Shaping a nanobody against a high potential iron-sulfur protein

A phenylalanine in a surface loop marks this site on the high potential iron-sulfur protein from Rhodanobacteraceae. More loops and a helical stretch complete the surface that our binder, a nanobody, faces. Every structure here is computed, and each effect on binding is judged from the modelled interface, not measured.

The target: MRASAAGLPHLSPTDPAAQALGYVEDTAQVDQAKYPNHKPSQDCSNCNFYRGAAGAPWGPCQLFPGKDVNAKGWCSAHATRK

The starting nanobody: EVQLVESGGGVVQPGGSLRLSCAASGFTIADAYHYWYRQAAGIERELIASINVAGTTLYVDSVKGRFTISRDNSENTMYLQMNSLRAEDTGLYYCASIVKVRSGGDIVSDLYWGQGTLVTVSS

Predicted complex (target, then binder):
């Protein structure tokens, strides 16, 4: 089984799953031509699928099992948490 | 109730083909984002293919050119056509959908998973 209390390996932007969903570690780096629905206000910290602790720079994401994503990152599956 | 049910898994020789189905109920697939994941023994699930509401598809490199995600809105079912199968493709295949649902007067997007269908590629 994965994941101790020390956190999970960081998702690399070069990971095939990261590339398939357009994951970047900083939402400001999103290619707007490829992802025209992206908004700069969207990042993992306000995404419904993000499971990191408030204020933590990295945390788990339901779309990338076994990896931590950057809280300031973004991917094309972003859904704003209500 | 949102449900996803995969089918079509089985045993196939290398180089063979399978078509997986994911029948959806409780929501309209045309309005949602859809994904296929696979899980080999001892490994976390990995995303392999996605299709958005506009019909735009994305694939991880290991399946590009061999697998095709598609959907049939009239049957409320999405598919994964798997060609040129390799031993490395062995695993449980899950469909997943991000669905807009009403929660306490708000509309939110939630992630739903099927139970998985087993694909075994053995020589």
């Amino acid at each position: 089984m994965r994941a101790s209390a020390a956190g999970l390996p960081h998702l690399s932007p070069t990971d095939p799953a990261a590339q398939a969903l357009g994951y970047v570690e900083d939402t400001a780096q999103v290619d707007q031509a490829k992802y025209p629905n992206h908004k700069p206000s969207q990042d993992c910290s306000n995404c419904n699928f993000y499971r990191g602790a408030a204020g933590a720079p990295w945390g788990p994401c339901q779309l990338f099992p076994g990896k931590d994503v950057n809280a300031k990152g973004w991917c094309s599956a972003h859904a704003t948490r209500k | 109730e949102v449900q996803l049910v995969e089918s079509g898994g089985g045993v196939v020789q290398p180089g063979g083909s399978l078509r997986l189905s994911c029948a959806a109920s409780g929501f309209t697939i045309a309005d949602a984002y859809h994904y296929w994941y696979r899980q080999a023994a001892g490994i976390e699930r990995e995303l392999i293919a996605s299709i958005n509401v506009a019909g735009t598809t994305l694939y991880v490199d290991s399946v590009k050119g061999r697998f095709t995600i598609s959907r049939d809105n009239s049957e409320n079912t999405m598919y994964l056509q798997m060609n040129s199968l390799r031993a490395e493709d062995t695993g449980l295949y899950y469909c997943a959908s991000i669905v807009k649902v009403r929660s306490g007067g708000d509309i939110v997007s939630d992630l739903y998973w099927g139970q998985g269908t087993l694909v075994t590629v053995s020589s």

Residues are numbered sequentially along each chain, not by an antibody scheme. Each round tests a substitution against the reference, the best design so far.

Q: Binder S109, in CDR3, hydrogen bonds through its backbone to target N48. What does S109E do?

A: The predicted effect is positive, and this variant becomes the reference. Glutamate keeps the backbone bond and also rests against target A79, so the benefit probably comes from its longer reach.

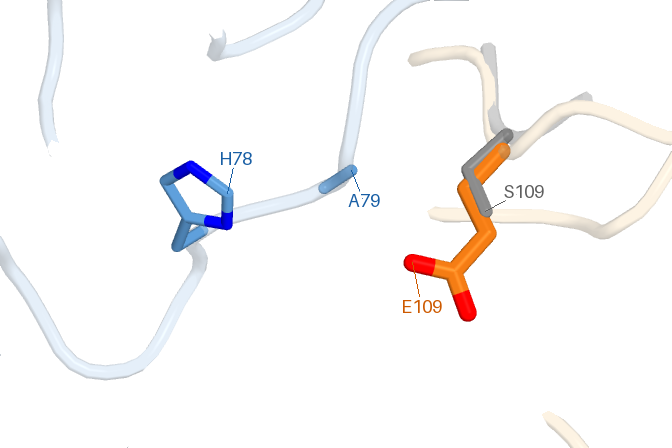
S109E is shown with the old side chain in gray, the new one in orange, and target H78 and A79 in blue. Each close-up shows one of several predicted models, with close polar atoms joined by dashes; the text follows the consensus of the predictions, so the two can differ.

Q: Binder I98, also in CDR3, lies against that loop phenylalanine, target F49. How does I98M fare?

A: It brings a large predicted loss, so I98 stays. The model cannot place the nanobody with confidence. Both side chains are hydrophobic, which suggests that shape matters: long, flexible methionine may fit poorly where branched isoleucine sits.

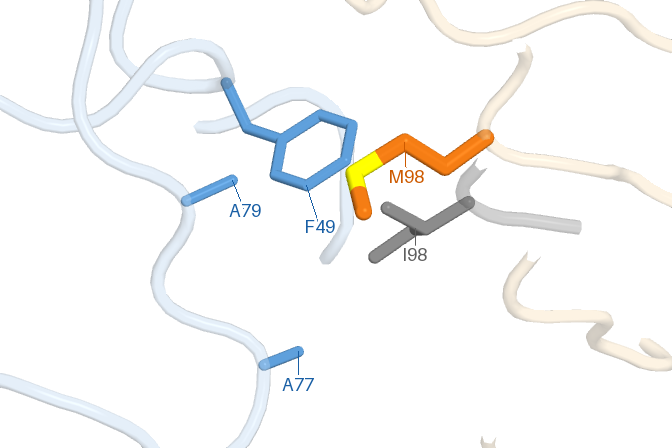
I98M is shown with target F49, A77 and A79.

Q: D106, in the binder's CDR3, only grazes target K82. What follows from D106Q?

A: The variant is less likely to bind, by the model, and is set aside. Glutamine grazes the lysine too, but binder V108 loses its contact with it. The negative charge of aspartate may help hold this loop near the positive lysine.

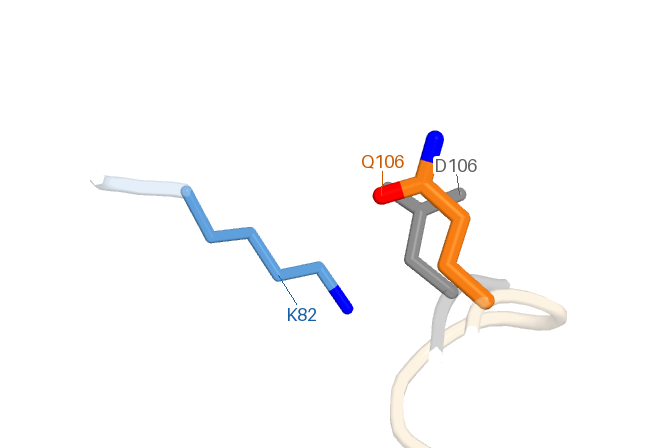
D106Q is shown with target K82, the old binder laid onto the new pose.

Q: Further along CDR3, binder D110 hydrogen bonds to target N48. What about D110G?

A: The predicted effect is negative, and D110 remains. Glycine makes only faint contact with target N48 and F49. Losing the hydrogen bond is the likely cost, perhaps along with a floppier loop.

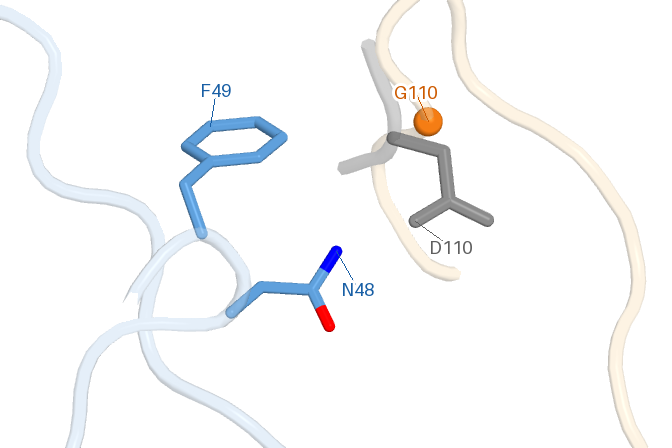
D110G is shown with target N48 and F49.

Q: Binder Y35, in CDR1, leans on L21 in a target helix. What happens with Y35R?

A: The model finds binding far less likely, and the reference stands. No reliable arrangement of the complex emerges. Charged arginine is presumably a poor replacement for an aromatic ring beside a nonpolar leucine.

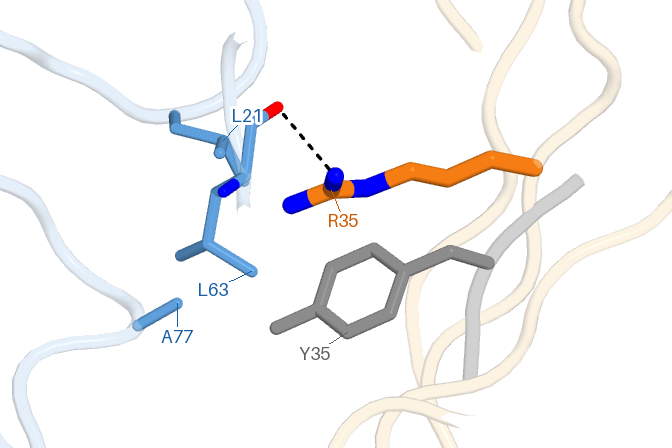
Y35R is shown with target L21, L63 and A77.

Q: In CDR3, binder E109 has its backbone bond to target N48 and touches target A79. Where does E109D lead?

A: The prediction is essentially unchanged, so E109 is retained. Aspartate makes the same contacts, suggesting that either acidic residue serves. Binder Y35 loses touch with target L21, and binder D110 loses its bond to target N48; the contacts do not explain why this costs so little.

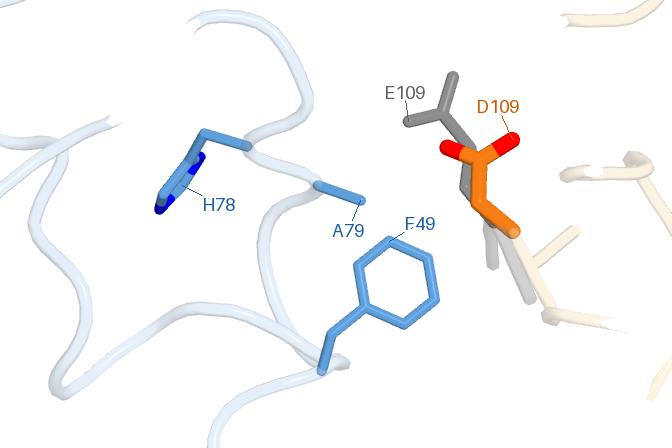
E109D is shown with target F49, H78 and A79.

Q: Return to binder Y35, with its ring against target L21. What would you expect of Y35D?

A: A large predicted loss follows, and tyrosine stays. The model again fails to settle on a binding position. With both charges faring badly, the likelier problem is putting any charge in place of the ring at this hydrophobic spot.

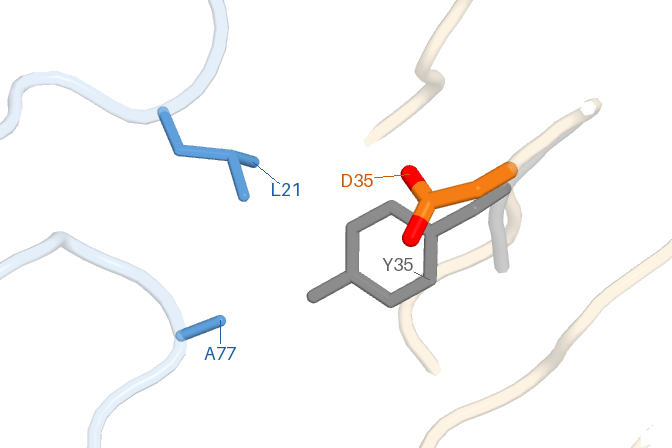
Y35D is shown with target L21 and A77.

Q: Binder T28, in CDR1, has no consistent contact with the target. What comes of T28S?

A: The predicted effect is about neutral, and the reference keeps T28. Serine finds no lasting partner either, so the missing methyl group probably has little to do with the interface.

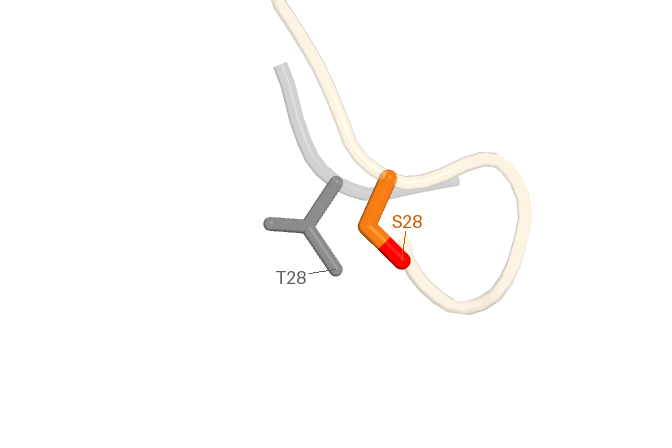
T28S is shown with no target residue close enough to draw.

Q: Suppose the contact of binder Y35 with target L21 is handed to a different ring. How does Y35H do?

A: The predicted effect is negative, though milder than with arginine or aspartate, and Y35 is kept. Histidine just brushes target L21, while binder Y33 picks up contact with target A77. A smaller, more polar ring seems to cover the leucine less well.

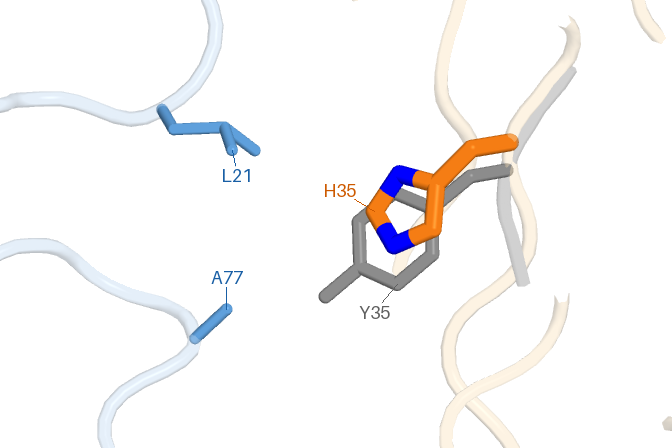
Y35H is shown with target L21 and A77.

Q: In the reference, Y33 of the binder's CDR1 has no regular partner on the target. What does Y33K bring?

A: It brings a large predicted gain, and K33 joins the reference. Lysine hydrogen bonds to the backbone of target S76, although binder L111 lets go of target L63. The long, flexible side chain probably delivers its amino group to a loop carbonyl that tyrosine leaves unused.

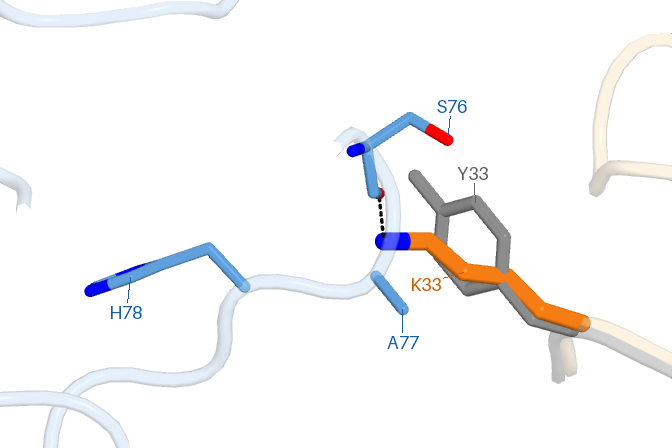
Y33K is shown with target S76, A77 and H78.

Q: Binder I98 now touches both F49 and A77 of the target. What is the effect of I98V?

A: By the model, this variant is less likely to bind, so isoleucine remains. Valine still meets target F49 but no longer A77. It keeps the branching, yet with one carbon fewer it appears too short to span both.

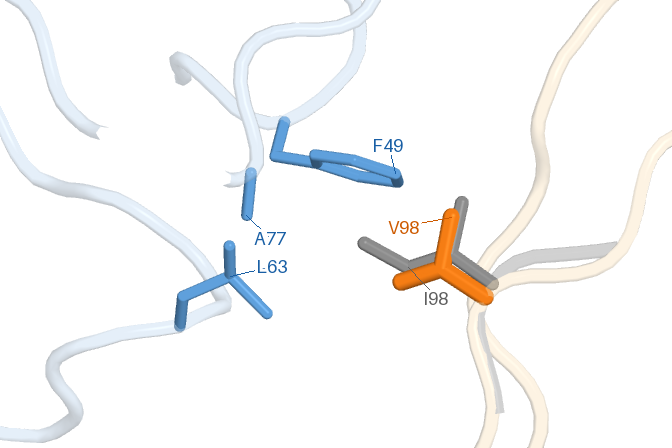
I98V is shown with target F49, L63 and A77.

Q: Binder L111, in CDR3, sits against target F49 and Q62. How does L111A turn out?

A: The predicted effect is strongly negative, and the substitution is dropped. Alanine reaches only target F49. Binder V108 and E109 also lose their contacts with target K82 and A79, respectively, which suggests that leucine's bulk helps seat this whole stretch of CDR3.

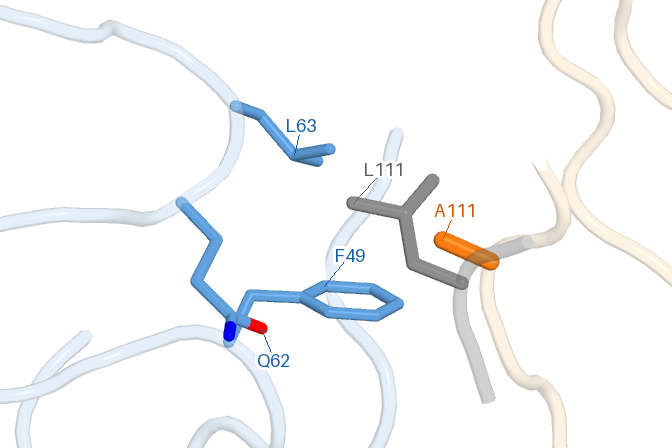
L111A is shown with target F49, Q62 and L63.

Q: Take the same binder leucine, against target F49 and Q62. What about L111F?

A: This is a predicted loss, and L111 stays. Phenylalanine keeps those partners and adds target L63, while binder W113 meets target P65. However, binder K33 loses its bond to target S76, and binder I98 parts from target A77. The bigger ring may shift the nanobody, gaining contacts at the expense of more useful ones.

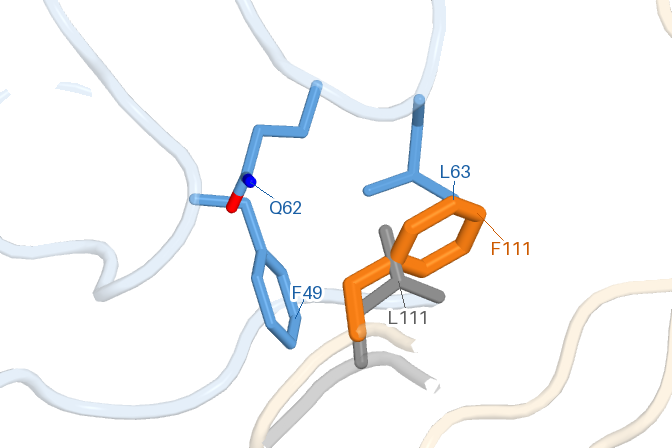
L111F is shown with target F49, Q62 and L63.

Q: Binder K33 reaches from CDR1 to bond with the backbone of target S76. What does K33T do?

A: Binding becomes less likely in the model, so lysine is retained. Threonine makes no sustained contact, and binder I98 loses target A77, though binder L111 regains target L63. Threonine can donate a hydrogen bond, but is probably too short to do so here.

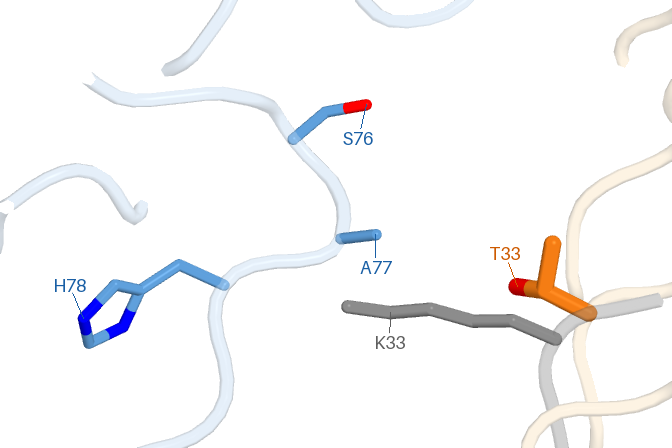
K33T is shown with target S76, A77 and H78.

Q: Consider binder I98 again, spanning target F49 and A77. How does I98Y compare?

A: The predicted loss is large, leaving the reference as it is. The model offers no trustworthy placement of the nanobody. Taken with methionine and valine, this suggests a space that closely fits isoleucine and that tyrosine overfills.

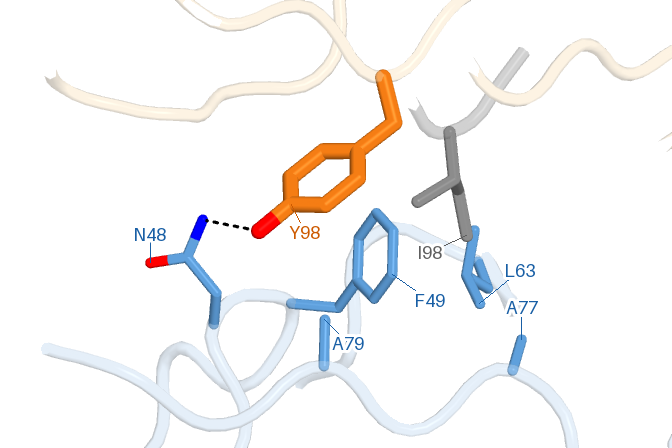
I98Y is shown with target N48, F49, L63, A77 and A79.

Q: Binder L58, in CDR2, makes glancing contact with A20 on the target's helical stretch. What results from L58A?

A: The variant is more likely to bind, by the model, and becomes the reference. Alanine settles against target A20. The smaller side chain plausibly lets the two surfaces come closer.

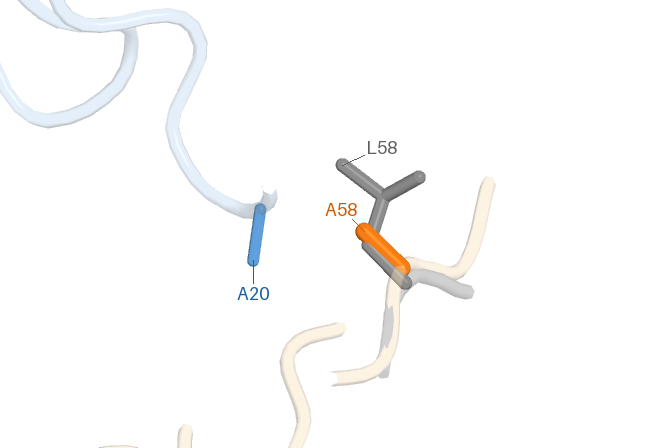
L58A is shown with target A20.

The best design overall carries Y33K, L58A and S109E, a large predicted gain over the start, and its interface is modelled with confidence.

Its sequence: EVQLVESGGGVVQPGGSLRLSCAASGFTIADAKHYWYRQAAGIERELIASINVAGTTAYVDSVKGRFTISRDNSENTMYLQMNSLRAEDTGLYYCASIVKVRSGGDIVEDLYWGQGTLVTVSS

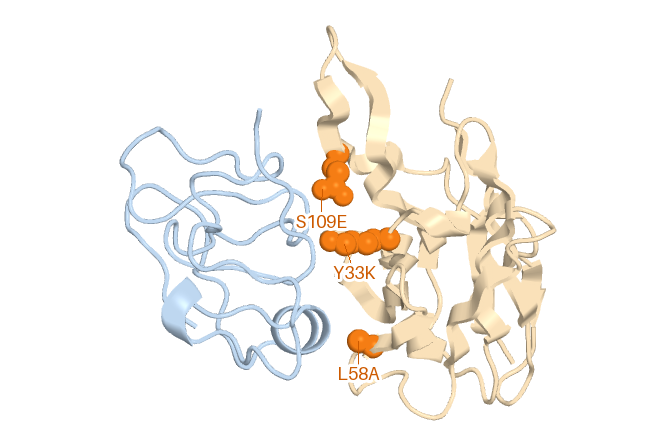
The whole final complex is shown with the target in pale blue, the binder in pale orange, and the side chains changed by Y33K, L58A and S109E as orange spheres.

So what does this target want from a binder? Around target F49, the predictions favor branched hydrophobic side chains of the right size, binder I98 and L111. Against target L21 they favor the aromatic ring of binder Y35, and against target A20 the small binder A58. The binder's framework adds Y37, E44 and R45 around target P65, with L47 and V60 on the helical stretch, though none of these is varied here.

Among polar residues, the predictions favor a long donor, binder K33, for the backbone of target S76, and binder D110 for target N48. They also prefer an acidic residue at binder 109, beside target A79, and aspartate at binder 106, near target K82. On the binder, they argue against a charge or a smaller ring at 35, threonine or tyrosine at 33, glycine at 110, and shrinking, enlarging or reshaping the side chains at 98 and 111.